Swapping side chains on an antibody against a carrier domain

The target is a carrier domain-containing protein from the Terrabacteria group: MQRKQEIQEIVKNYIGTRISLDDLDEEINIFEEGLVNSLFAIELMTFLEKAFAIKVGMDDLDMSYYRSIHAIADFVMRKEAEGVV

The starting binder is an antibody Fv: VH: EVQLVESGGGLVQPGGSLRLSCAASGFTLNDSIMNWVRQAPGKGLEWVGEIFGFFTGVTTHYAESVKGRFTISRDDSKNSLYLQMNSLKTEDTAVYYCARPGEFDFETFTINNEDFPWGQGTTVTVSS VL: DIVMTQTPLSLSVTPGQPASISCKSSQSLVSDFGDTYLNWVLQKPGQSPQRLIYEVSNRDSGVPDRFSGSGSGTDFTLKISRVEAEDVGVYYCMQLFSFMTFGQGTKLEIK

A model of the two together, with the target as the first chain:
Amino acid sequence: MQRKQEIQEIVKNYIGTRISLDDLDEEINIFEEGLVNSLFAIELMTFLEKAFAIKVGMDDLDMSYYRSIHAIADFVMRKEAEGVV
Amino acid sequence: EVQLVESGGGLVQPGGSLRLSCAASGFTLNDSIMNWVRQAPGKGLEWVGEIFGFFTGVTTHYAESVKGRFTISRDDSKNSLYLQMNSLKTEDTAVYYCARPGEFDFETFTINNEDFPWGQGTTVTVSS
Amino acid sequence: DIVMTQTPLSLSVTPGQPASISCKSSQSLVSDFGDTYLNWVLQKPGQSPQRLIYEVSNRDSGVPDRFSGSGSGTDFTLKISRVEAEDVGVYYCMQLFSFMTFGQGTKLEIK
């Protein structure tokens, strides 16, 4: 619930290192809108691993998981739930 | 051995269309960041666009000068990259190169950029 | 777009003498993880471009050690300690931090 908003804020701040945060909507596809390049996708995965203590594996290599702040937050929550086991 | 071979260049009139191909060998395109770069006669190198993506999705990005007119695609089964050029202008006259600045390494979860292969180029001439 | 600015745009050098090319980027090329996405590319007459230096200072395989790269953040330099006839061509700095952009090129000629 509020964990998702917390994750979104952290991710939004990270994306803000590459682009302006002004009017960045949680639903905007950051790759299709040309806001970030393809190399950023790999750096993002590394950031998520460190920031949230999760592992990104072969099954997680789907661009749809990383397309927006909303999608990234959903992905992180799923991966955090996996790590509790 | 890694190789990139462009083809499909030629003479075309303004407003025409042309499709360039880049055949890759020695690596898999679907793990790679692929770029088109062009060079007008007597001028410097100019980025045209990129294609990148894993598995089920790809992203493409274009230089402002070609956005809306050029489309990058790939056929993973043929290990081939394409540049569809529409509404060609005389300023699109150039040698067109495909290049690979990086590829994804599944074992380390990193981009490998220790080599940067370029093709030989294919020439496009847009003239009335 | 990240603008890459090279100086000089033309360089005429006596064989055996050093050469130096400057490149400035309009913004930092350093990632959050400390990688710097600055490359140097050489295009010899009649040939395709080929990379010489990646990540500021790392020579590609087969590149002679008379070539060296240095710099940080937004200011970068390519040096050739002793220019040889085979070094003629156009040198580009190029960034891969945000898409791909090139400097204007520096044409190196032998006097």
């Amino acid at each position: 619930m509020q964990r998702k908003q917390e994750i979104q804020e952290i991710v939004k701040n990270y994306i803000g290192t590459r682009i302006s945060l002004d009017d960045l909507d949680e639903e905007i596809n950051i790759f299709e809108e040309g806001l970030v390049n393809s190399l950023f996708a790999i750096e993002l995965m590394t950031f998520l691993e460190k920031a949230f203590a999760i592992k990104v594996g072969m099954d997680d290599l789907d661009m749809s998981y990383y397309r927006s702040i909303h999608a990234i937050a959903d992905f992180v929550m799923r991966k955090e739930a996996e790590g509790v086991v | 051995e890694v190789q990139l071979v462009e083809s499909g260049g030629g003479l075309v009139q303004p407003g025409g269309s042309l499709r360039l191909s880049c055949a890759a060998s020695g690596f898999t395109l679907n793990d790679s960041i692929m770029n088109w770069v062009r060079q007008a006669p007597g001028k410097g190198l100019e980025w045209v666009g990129e294609i990148f993506g894993f598995f089920t999705g790809v992203t493409t990005h274009y230089a402002e000068s070609v956005k809306g007119r050029f489309t990058i695609s790939r056929d993973d089964s043929k290990n081939s990259l394409y540049l569809q050029m529409n509404s060609l202008k005389t300023e699109d006259t150039a040698v067109y190169y495909c290049a690979r600045p990086g590829e994804f390494d599944f074992e380390t979860f990193t981009i490998n950029n220790e080599d940067f292969p370029w093709g030989q180029g294919t020439t496009v001439t847009v003239s009335s | 777009d990240i603008v890459m600015t090279q100086t000089p745009l033309s360089l005429s050098v006596t064989p055996g003498q050093p050469a130096s090319i400057s490149c400035k980027s309009s913004q930092s090329l350093v990632s959050d993880f400390g990688d710097t996405y600055l490359n140097w590319v050489l295009q010899k007459p009649g040939q395709s471009p080929q990379r010489l230096i990646y990540e500021v200072s790392n020579r590609d395989s087969g590149v002679p050690d008379r070539f060296s790269g240095s710099g940080s953040g937004t200011d970068f330099t390519l040096k050739i300690s002793r220019v040889e006839a085979e070094d003629v061509g156009v040198y580009y700095c190029m960034q891969l931090f945000s898409f791909m952009t090139f400097g204007q090129g520096t044409k190196l000629e032998i006097k």

The site centres on a helical stretch of the target bearing S38, L39, I42 and M45, flanked by loops around N37 and L61. Binder residues are marked heavy or light, and numbering is sequential along each chain. All structures and binding effects here are computed, not measured. Each round tests a variant against the baseline, the best design so far.

True or false: heavy F106I makes binding less tight? False; predicted binding is roughly equal. In CDR-H3, the smaller isoleucine keeps target M58 but loses L61, a contact that seems dispensable here. The baseline stays.

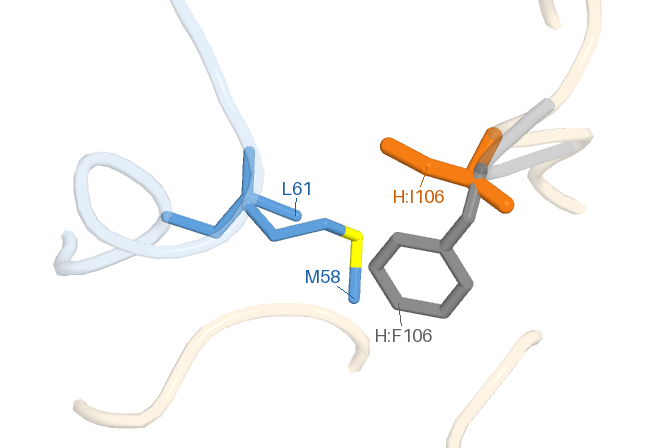
Heavy F106I beside target M58 and L61, with the old side chain gray, the new one orange and target residues blue. Throughout, dashed lines are the polar contacts of just the one model drawn; the text goes by what most predictions agree on, which may be fewer bonds.

Would heavy F109L, also in CDR-H3, compromise the binder's hold? Unlikely; the modelled hold stays about the same. Leucine keeps target V56 and trades G57 and L61 for E49, suggesting that a ring is optional. The swap is not kept.

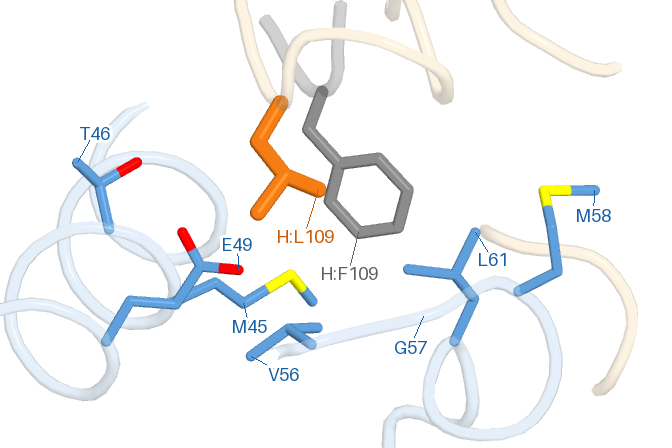
Heavy F109L near target E49, V56, G57 and L61.

Would heavy E50K bind better or worse than the baseline? Far worse, by prediction. This CDR-H2 glutamate hydrogen-bonds to the side chain and backbone of target S38. Lysine reverses the charge and cannot accept those bonds, which may explain why the variant has no reliable placement on the target.

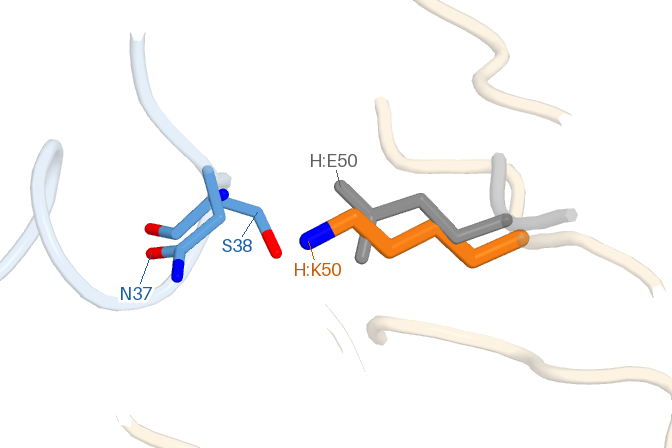
Heavy E50K beside target N37 and S38.

Are heavy F54W and heavy F106Y together likely to make the binder stickier? No, predicted binding is about unchanged. In CDR-H2, tryptophan keeps target M45 and exchanges I42 and L61 for A41, D62, M63 and Y66. The tyrosine still rests on target M58 and L61. Wider reach brings no net benefit, and neither swap is kept.

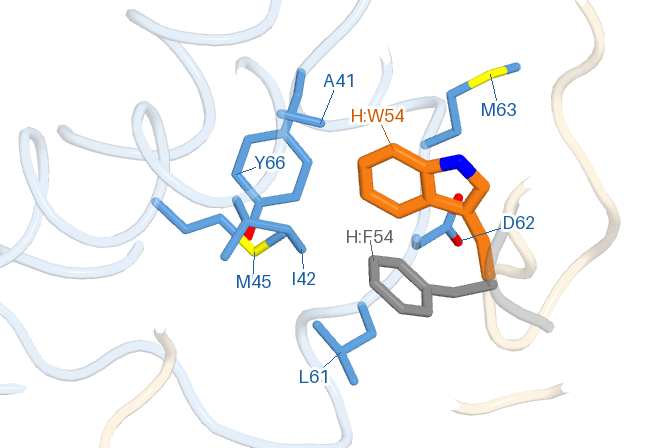
Heavy F54W among target A41, I42, M45, L61, M63 and Y66.

Does heavy V58A gain or lose affinity? It gains predicted affinity and becomes the baseline. Neither side chain at this CDR-H2 position steadily touches the target, but nearby heavy F55 picks up target D62 and Y66, and heavy T56 also reaches D62. The smaller residue may let the loop settle differently.

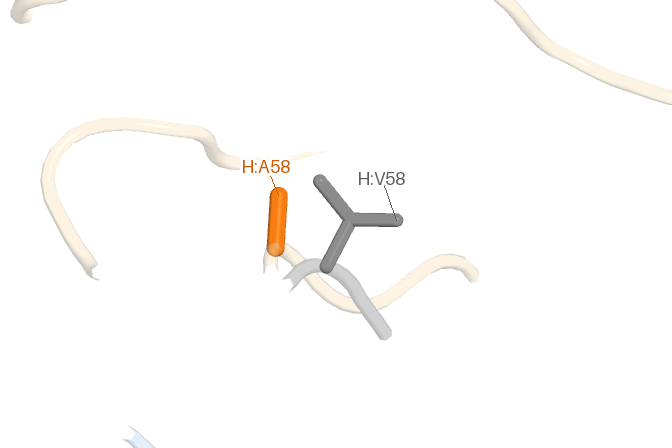
Heavy V58A, with no target residue close enough to draw.

Heavy E50I makes a better binder: agree or disagree? Disagree; it is predicted to bind far worse, with no dependable bound structure. Like lysine, isoleucine cannot accept hydrogen bonds from target S38. Since it is uncharged, charge reversal alone seems unable to explain both losses.

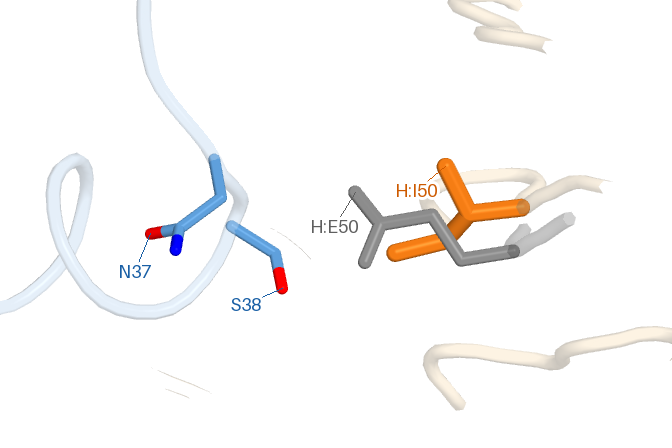
Heavy E50I beside target N37 and S38.

True or false: light F99H binds less tightly than the baseline? True, in the prediction. The CDR-L3 phenylalanine lies against target G34, V36 and N37, while histidine keeps only G34, adding a hydrogen bond to its backbone. That bond apparently cannot repay the lost packing, so phenylalanine stays.

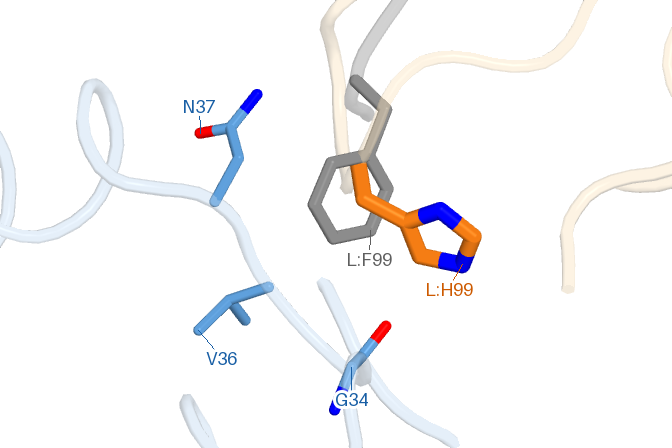
Light F99H beside target G34, V36 and N37.

Would heavy F52H compromise the hold? Yes, the expected loss is large. The baseline's CDR-H2 ring sits against target S38 and M63, where polar histidine may be a poor substitute. The variant's placement is too uncertain to describe new contacts.

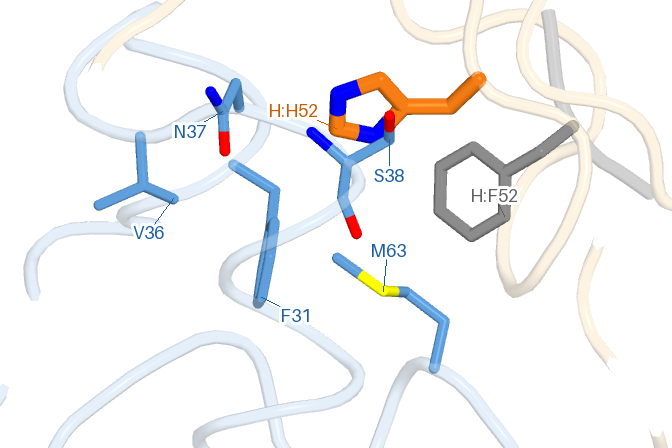
Heavy F52H near target F31, S38 and M63.

Would heavy F55Y bind better or worse? Worse, as modelled, and without a trustworthy bound arrangement. This CDR-H2 phenylalanine nestles among target A41, I42, M45, L61, D62, M63 and Y66. Such a largely nonpolar pocket probably accommodates an added hydroxyl poorly.

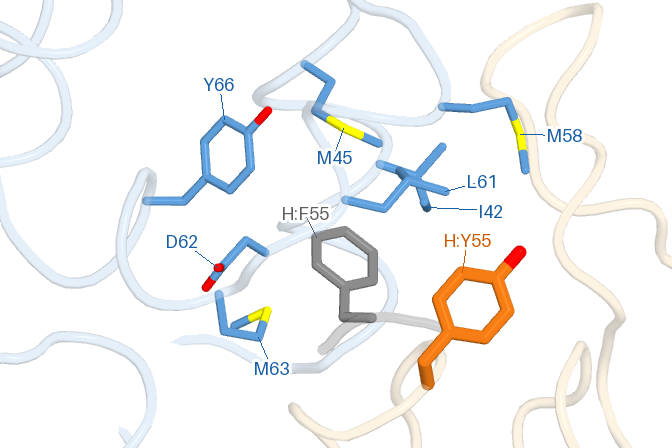
Heavy F55Y, laid onto the earlier design's pose, near target I42, M45, L61 and Y66.

Is heavy G57Y likely to make the binder stickier? No, it is predicted to be less sticky. The CDR-H2 glycine only grazes target M63, whereas tyrosine presses against M63 and S64. However, heavy F55 loses target A41, I42 and Y66, so the bulk may unseat that ring. Glycine stays.

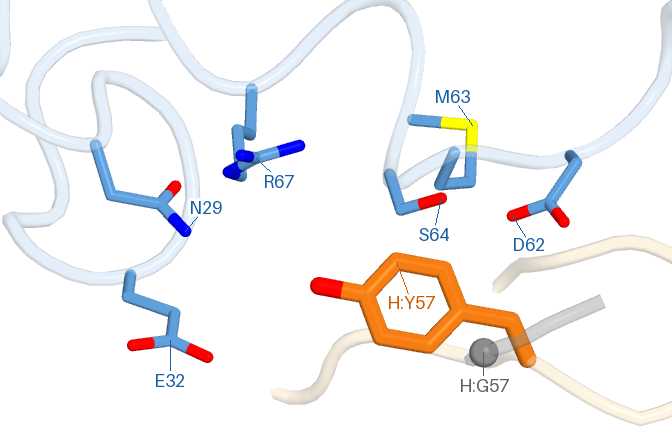
Heavy G57Y near target D62, M63 and S64.

Does pairing heavy F109M with light L96M gain or lose affinity? Neither; computed affinity is about level. The heavy methionine keeps target G57 and L61 but drops V56 and M58. In CDR-L3, the light methionine loses leucine's backbone hydrogen bond to target N37 and merely brushes N37 and L39. The contacts don't explain this tolerance, and the baseline stands.

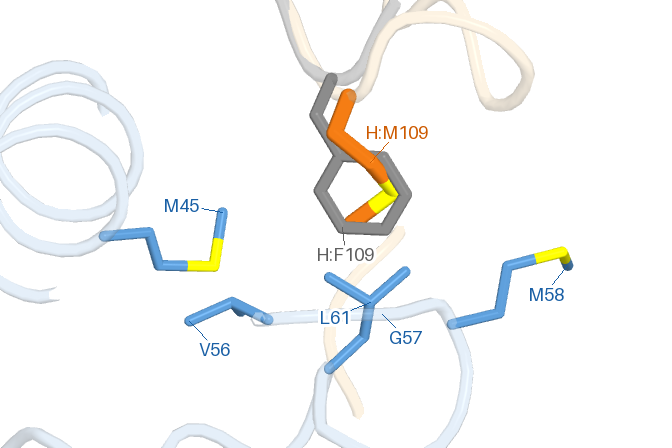
Heavy F109M beside target V56, G57, M58 and L61.

Heavy F109L with light F33L makes a better binder: agree or disagree? Disagree; the prediction is about equal. The heavy leucine retains only target V56. In CDR-L1, a ring covering target T46, F47 and K50 becomes a leucine that skims E43 and T46. Neither ring appears essential, though both stay.

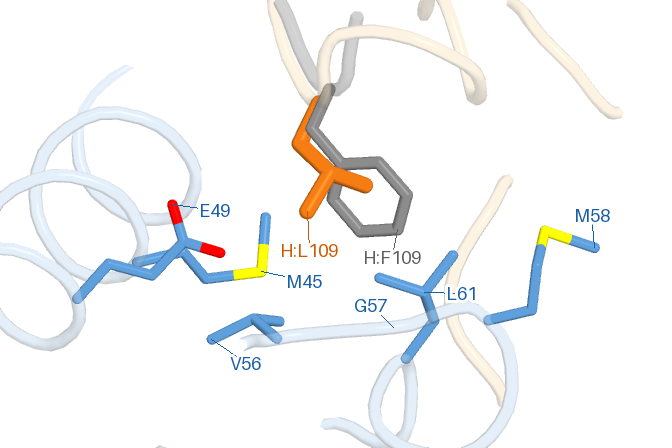
Heavy F109L near target V56, G57, M58 and L61.

True or false: light D32Y binds less tightly? False; it is predicted to bind far more tightly and becomes the baseline. The CDR-L1 aspartate touches target Y14, while tyrosine reaches both Y14 and F47. An aromatic ring probably suits these neighbours better than a charge does. Elsewhere, light S98 gains a backbone hydrogen bond to target N37, and light Y37 loses its hydrogen bond and packing with target E43.

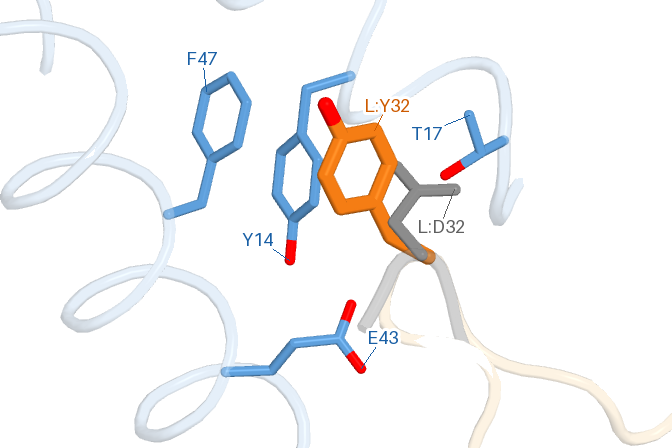
Light D32Y near target Y14, T17, E43 and F47.

Would light S98Y, in CDR-L3, compromise the hold? Unlikely; the computed hold is much the same. Tyrosine preserves the backbone bond to target N37, lies against G34 and V36, and hydrogen-bonds to the G34 backbone. Light F99 loses target V36, perhaps offsetting those gains. Serine stays.

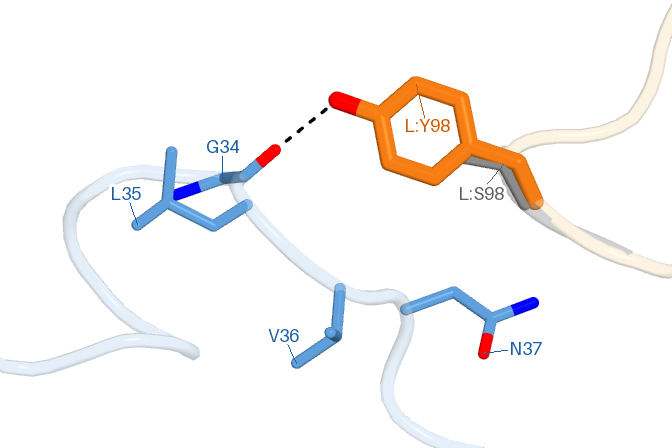
Light S98Y beside target G34, V36 and N37.

Would heavy F55Y bind better or worse on this baseline? Far worse, by prediction. Tyrosine gives up the whole pocket that phenylalanine occupies and rests on target M58, while heavy T56 loses its backbone bond to target L61. Again, the hydroxyl seems a poor fit for the pocket.

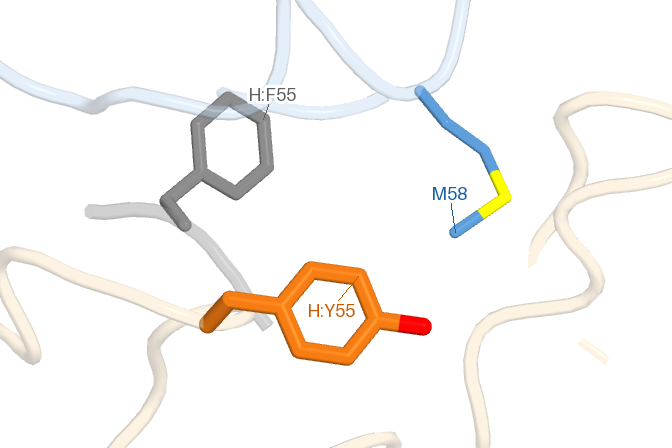
Heavy F55Y beside target M58, with the old binder laid onto the new pose.

Are heavy F54I and heavy T56I together likely to make the binder stickier? Yes, the pair is predicted to be stickier and is kept. Heavy position 54 goes from packing against target I42 to only grazing I42 and L61. Heavy position 56 keeps its backbone bonds to target L61 and M63 and its contact with D62, while heavy F52 trades target M63 for I42. These contacts don't clearly explain the gain, and neither swap can take sole credit.

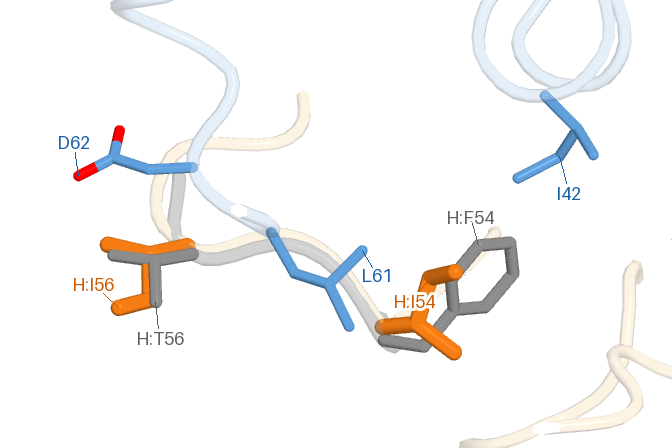
Heavy F54I and heavy T56I near target I42, L61 and D62.

The best design overall carries heavy F54I, T56I and V58A with light D32Y, and is predicted to bind far better than the start: VH: EVQLVESGGGLVQPGGSLRLSCAASGFTLNDSIMNWVRQAPGKGLEWVGEIFGIFIGATTHYAESVKGRFTISRDDSKNSLYLQMNSLKTEDTAVYYCARPGEFDFETFTINNEDFPWGQGTTVTVSS VL: DIVMTQTPLSLSVTPGQPASISCKSSQSLVSYFGDTYLNWVLQKPGQSPQRLIYEVSNRDSGVPDRFSGSGSGTDFTLKISRVEAEDVGVYYCMQLFSFMTFGQGTKLEIK

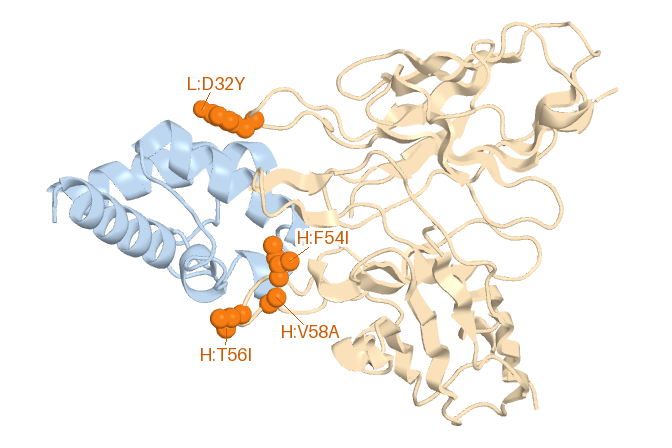
The whole final complex, with the target pale blue, the binder pale orange and side chains that differ from the start as orange spheres.

What does this target want? The predictions favor an interface anchored by CDR-H2: glutamate at heavy 50 to accept hydrogen bonds from target S38, phenylalanine at heavy 52 against target S38 and I42, and phenylalanine at heavy 55 in the pocket around target M45, L61 and Y66. Around these, they favor small residues at heavy 57 and 58, and isoleucines at heavy 54 and 56, tested only as a pair. On the light chain, they favor tyrosine at 32 against target Y14 and F47, and phenylalanine at 99 over target G34, V36 and N37.

Heavy 106 and 109 tolerate the other largely hydrophobic side chains tried. The changes to avoid, by these predictions, are removing the heavy 50 carboxylate, adding bulk at heavy 57, and making the rings at heavy 52, heavy 55 or light 99 more polar.